# Substitutions in a minibinder against Flavicella nicotinic acid mononucleotide adenyltransferase

The target was nicotinic acid mononucleotide adenyltransferase from Flavicella.

Target sequence: MKKLLMIVFVMTAFVLNAQDITANNKVNTPKYEKEGNLVKVTKFYSTGEVREQGFYDAEKKLTGKWIQFNKQGKKTTIAHYYKGAKVGKWFVWKGETLLEVDYEASRIASVNEWKGGASVIADN

Starting binder: MSEELKRLRSIFKKISSLLTDKQIKRVLKKAKARKNPNGSVEETLIEILDLMIEELAKSNKEEEDEQ

Predicted structure:
């Protein structure tokens, strides 16, 4: 009976060793910073560029301004949350198109589409 | 057809042209799972549009979210 328990323990230890190798390949883990009552998070691409940045409230819900970036450092989404709900004005870029979306408590109120000149209007 | 429904259809066409067939399939699957059988056509369309916006935002995250 105890020999079977030892076999299970050895197999468990083997799995943990494989996890150690995999963990060493994680170069860019998310960065968390306390800012008042909020927690700022920065997430990265595996290549090191900022992928996403935003805030959590004290209840660990999405809040405030959230920005997503492509690998070239350009914004691809500007979003707003309050207590986890989608609110306010959102901007989503796809190619040469900019979508401007207005949310009311996670429901779409309106959408506007801009083409050609979108980077001039909402780019940095 | 109502003006609201015409507006929602126009928005749907604009956003759907930015999605792949696979992305649209995912959106419709989620919408079917969440459908309120007593909801209006307009409410259903608004919910689908919200899911399409989420799908677009998700697809803009490269590499680490793509296999």

All structures and binding effects here were computed, and would need confirming by experiment.

## Trial 1: E54R

E54, on the binder's third helix, lay against target K86 and formed a salt bridge with it. E54R was evaluated for its effect on binding, and the prediction was unfavorable. The variant could not be placed reliably on the target. Reversing the charge probably turned attraction to the lysine into repulsion.

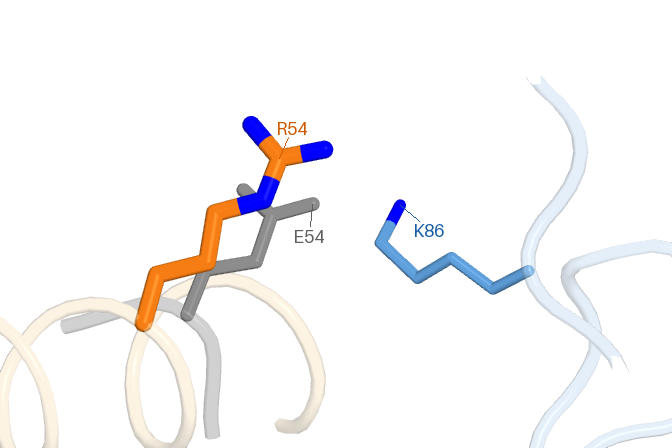
E54R near target K86, with the old side chain in gray, the new one in orange and target residues in blue. Here and below, any dashes link polar atoms that lie close in one sampled model; the text goes by what most predictions agree on, which may be fewer bonds.

## Trial 2: E43L

Binder E43, earlier in the same helix, only grazed target R107. Binding was modelled for E43L, which hurt it. Again no dependable bound arrangement emerged. So light a contact hardly explains this, although an acid can attract an arginine at a distance and leucine cannot.

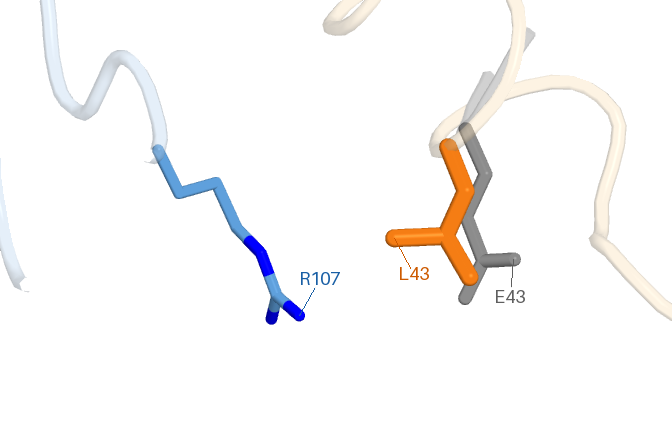
E43L near target R107.

## Trial 3: K61Q

K61, late in the binder's third helix, paired with target E52 and rested on target Q68. After K61Q, the binder was predicted to hold the target more tightly than the starting design did. Glutamine gave up the salt bridge but lay against both R51 and Q68. Binder L56 also reached target V92, while binder N60 lost its hydrogen bond to the target backbone at T76. A fairly long, neutral side chain may have fitted well along R51. K61Q was carried forward.

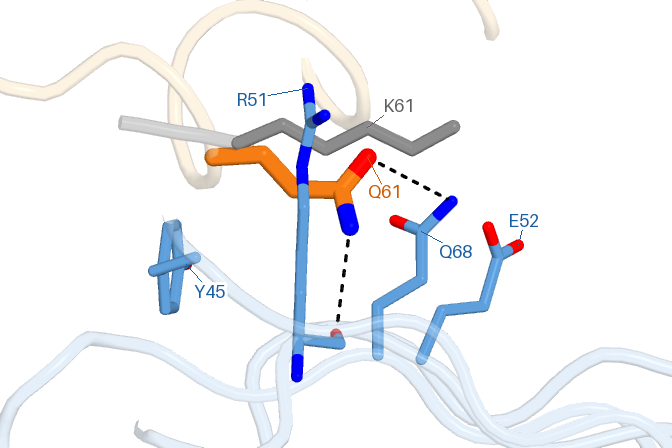
K61Q among target Y45, R51, E52 and Q68.

## Trial 4: Q61D

The binder's new Q61 rested on target R51 and Q68. The Q61D variant was predicted to bind less strongly than the best design so far. Aspartate formed a salt bridge with R51 but no longer packed against either residue. The charge pair apparently could not make up for the shorter reach.

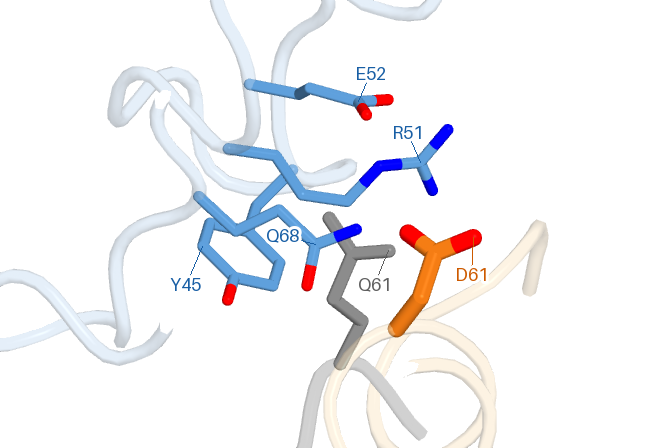
Q61D among target Y45, R51, E52 and Q68.

## Trial 5: A57I

A57, on the binder's third helix, made only glancing contact with target Q68, T77 and V92. By the calculation, A57I likely favored complex formation. Isoleucine settled against target T77, W90 and V92, though binder N60 came away from target T76. The larger hydrocarbon side chain probably covered a nonpolar patch on the strands that alanine had left open. A57I was kept alongside K61Q.

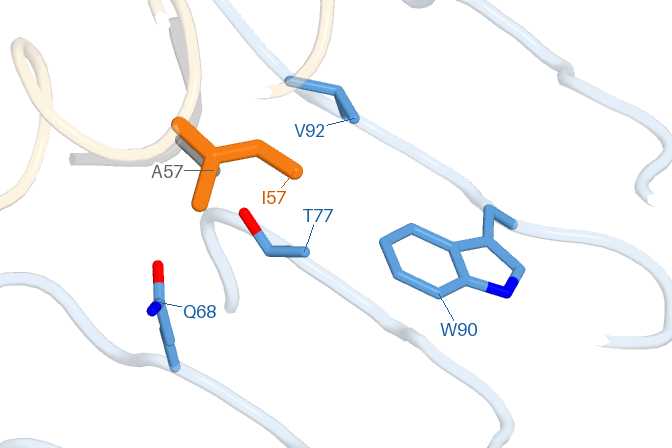
A57I among target Q68, T77, W90 and V92.

## Trial 6: L18M

L18, on the binder's first helix, sat against target K94, T97 and L99. When L18M was evaluated, the computed effect on binding was unfavorable. Methionine retained only the T97 contact. Although also hydrophobic, its unbranched, flexible chain seemed to fill the site less well than leucine.

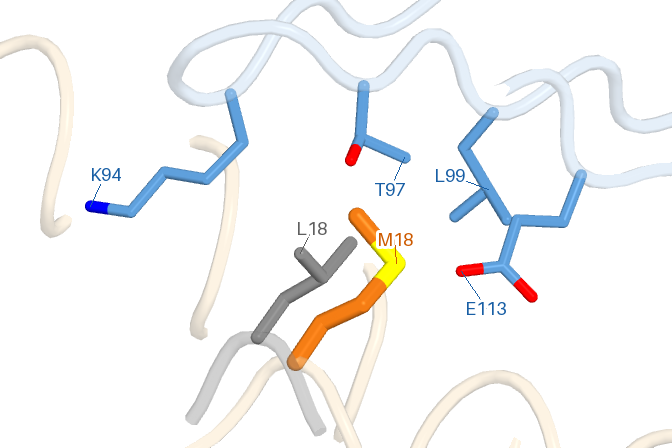
L18M among target K94, T97, L99 and E113.

## Trial 7: D50E

Binder D50, in the middle of the third helix, made a salt bridge with target K86, hydrogen-bonded to Y103 and lay against Y103 and I108. Binding was evaluated for D50E, which was predicted to hurt it. Glutamate stayed on I108 and bonded to its backbone, and binder R7 gained a hydrogen bond to the backbone of target V111, but the links to K86 and Y103 disappeared. The extra methylene probably carried the same charge out of register with those partners.

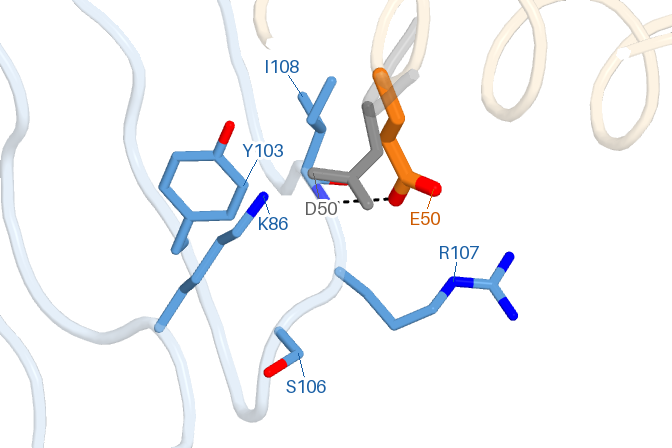
D50E among target K86, Y103, S106, R107 and I108.

## Trial 8: R7N

R7, on the binder's first helix, hydrogen-bonded to the backbone of target A109. After R7N, the modelled binder held on about as tightly as the best design so far. Asparagine only brushed A109. Elsewhere, binder Q61 gained a hydrogen bond to target Y45, and binder I53 slipped off target V101. The A109 bond appeared dispensable, but the substitution was not adopted.

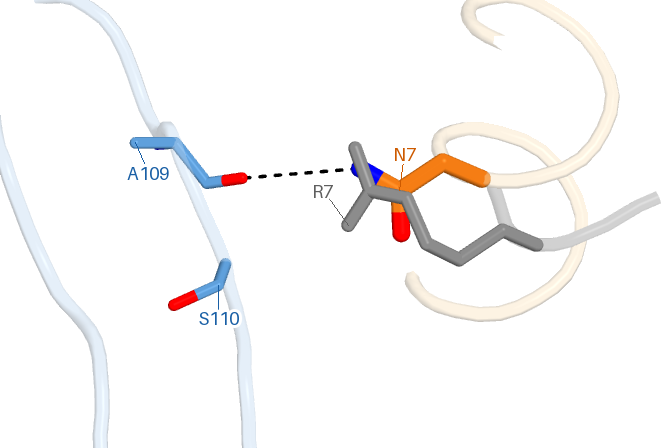
R7N beside target A109 and S110.

## Trial 9: L18G

Binder L18 still lay on target K94, T97 and L99. The L18G variant was predicted to bind far less strongly than the best design so far. Glycine left just a faint contact with K94. Removing the side chain probably emptied the site, and glycine may also have loosened the helix. Together with L18M, this suggested that both bulk and shape mattered here.

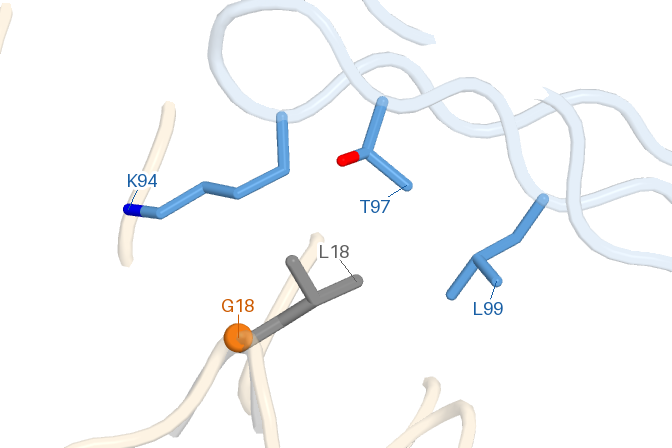
L18G among target K94, T97 and L99.

## Trial 10: D65E

D65, at the end of the binder's third helix, formed a salt bridge with target R51. In the model, D65E likely left complex formation unaffected. Glutamate moved from R51 onto target Y45 and hydrogen-bonded to target S46, including its backbone, while binder I53 lost its packing on target V101. The gains and losses may have cancelled, and D65 stayed.

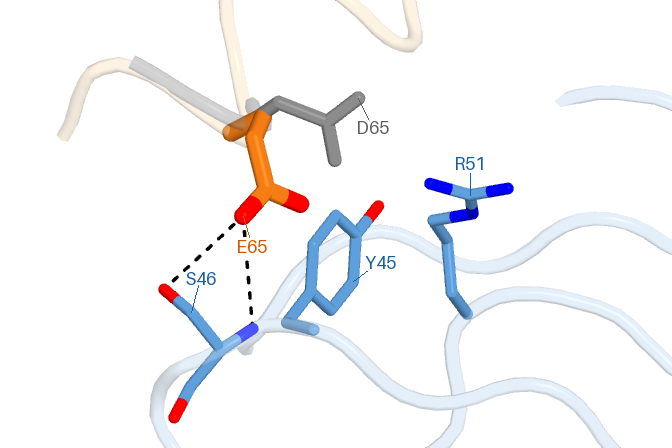
D65E among target Y45, S46 and R51.

## Trial 11: Q61R

In the best design so far, binder Q61 hydrogen-bonded to target R51 and lay against R51 and Q68. Q61R was evaluated for its effect on binding, and the prediction was neutral. Arginine packed on R51 despite their like charges and formed a salt bridge with target E52, which perhaps offset the repulsion. Glutamine and arginine both lay along R51, whereas lysine and aspartate did not, so that fit may have mattered more than charge. Q61 was retained.

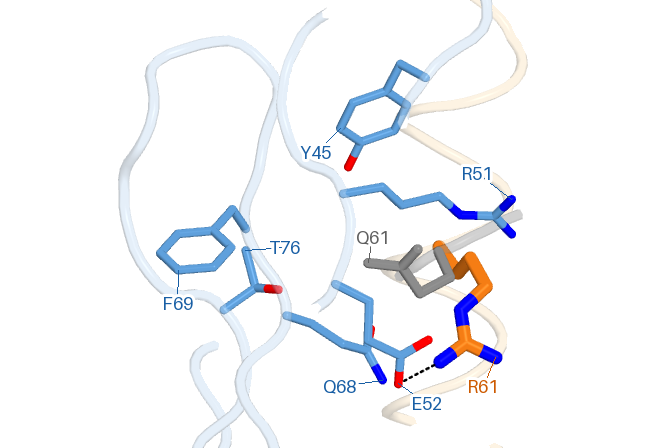
Q61R among target Y45, R51, E52, Q68, F69 and T76.

## Trial 12: I53V

I53, on the binder's third helix, rested on target V101. Binding was modelled for I53V, which helped it. Valine only skimmed target V101, Y103 and I108, while binder K14 gained packing on target V111. The contacts did not clearly explain the improvement, though a smaller side chain may have let the helices seat more comfortably. I53V joined A57I and K61Q.

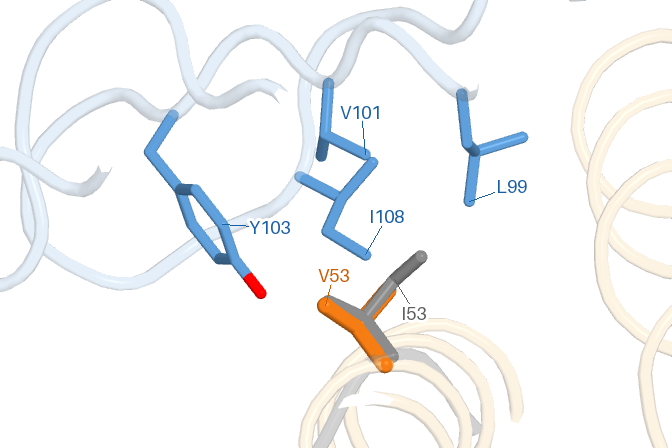
I53V among target L99, V101, Y103 and I108.

## Trial 13: I46Q

I46, early in the binder's third helix, lay against target R107. After I46Q, the binder was expected to hold on about as tightly as the best design so far. Glutamine preserved that contact and added a hydrogen bond to the backbone of target I108. The new bond may only have repaid the cost of taking an amide out of water. I46 stayed.

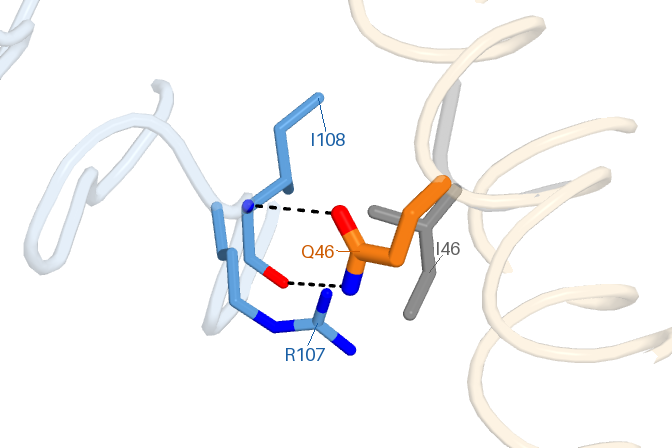
I46Q beside target R107 and I108.

## Trial 14: R34M

R34, on the binder's second helix, had no lasting contact with the target. The R34M variant was predicted to bind about as strongly as the best design so far. Methionine also stayed clear of the target, which probably explained why losing the charge mattered little. It was not carried forward.

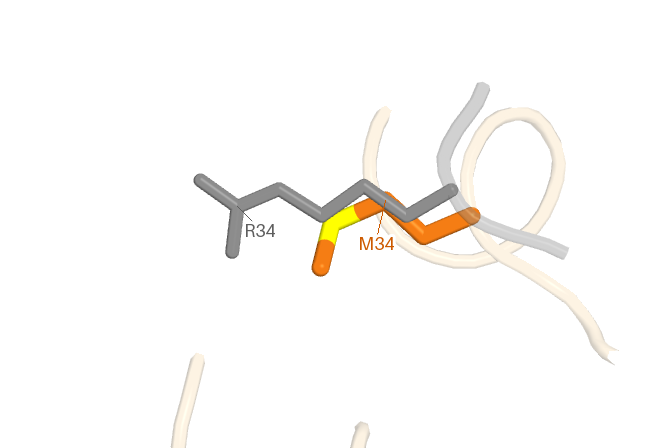
R34M, with no target residue close enough to be drawn.

## Trial 15: L45M

Binder L45 was on the third helix but did not consistently touch the target. The calculation suggested that L45M left complex formation unaffected. Methionine did not engage the target either, and a similarly sized hydrophobic residue presumably disturbed the binder little. L45 was kept.

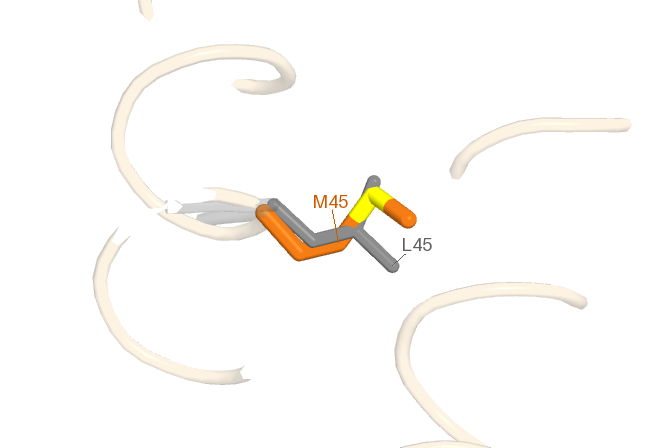
L45M, with no target residue close enough to be drawn.

## Trial 16: R7K

Binder R7 still donated a hydrogen bond to the backbone of target A109. When R7K was evaluated, the computed effect on binding was neutral. Lysine supplied the same bond. Since asparagine had done about as well without it, the position seemed tolerant. R7 remained.

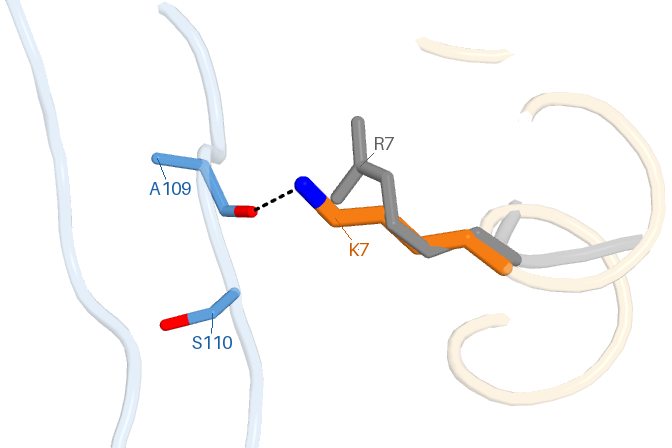
R7K beside target A109 and S110.

## Trial 17: I46A

Binder I46 remained against target R107. Binding was modelled for I46A, which neither helped nor hurt it. Even alanine touched R107, although binder I11 lost its packing on target S110. As with I46Q, the isoleucine side chain appeared to contribute little that was specific, and the substitution was not adopted.

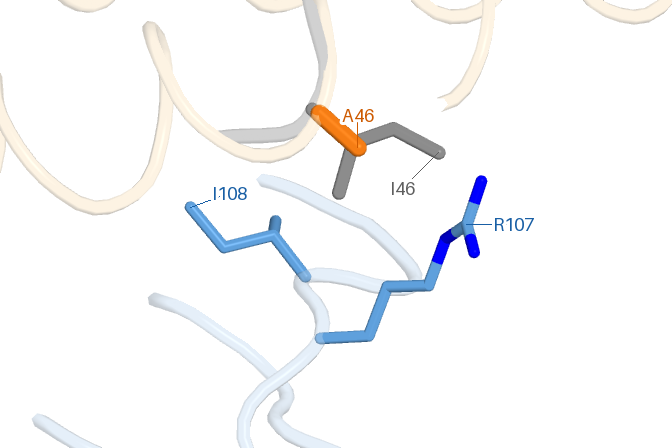
I46A beside target R107 and I108.

## The resulting design

The best design overall carried I53V/A57I/K61Q. It was predicted to bind far better than the starting design, with a confidently modelled interface.

Final binder: MSEELKRLRSIFKKISSLLTDKQIKRVLKKAKARKNPNGSVEETLIEILDLMVEELIKSNQEEEDEQ

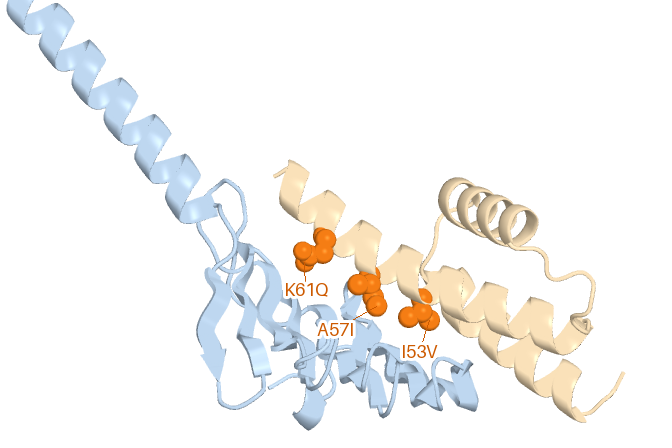
The whole final complex, with the target in pale blue, the binder in pale orange and the side chains that differ from the start as orange spheres.

## What this target wants from a binder

The predictions favored hydrophobic side chains sized to the target's strands. Binder position 57 did better with isoleucine, which covered target T77, W90 and V92, and position 53 with the smaller valine near target V101. Position 18 preferred leucine against target T97 and L99. Binder I11, K14, I15 and L56 extended the packing over target V92, K94, L99, S110 and V111, but were never varied.

Around that packing, the predictions favored acids facing the target's basic residues. Binder D50 and E54 shared target K86, with aspartate the better length for also reaching target Y103, and binder E43 paired with target R107 in the final model. Position 61 suited a long polar side chain lying along target R51, with glutamine and arginine about equal. Binder positions 7, 34, 45, 46 and 65 tolerated the substitutions tried.

The changes to avoid, on these predictions, were a positive charge at binder position 54, leucine in place of the acid at 43, a longer acid at 50, aspartate or lysine at 61, and methionine or especially glycine at 18. A new hydrogen bond or salt bridge was not enough by itself to improve predicted binding.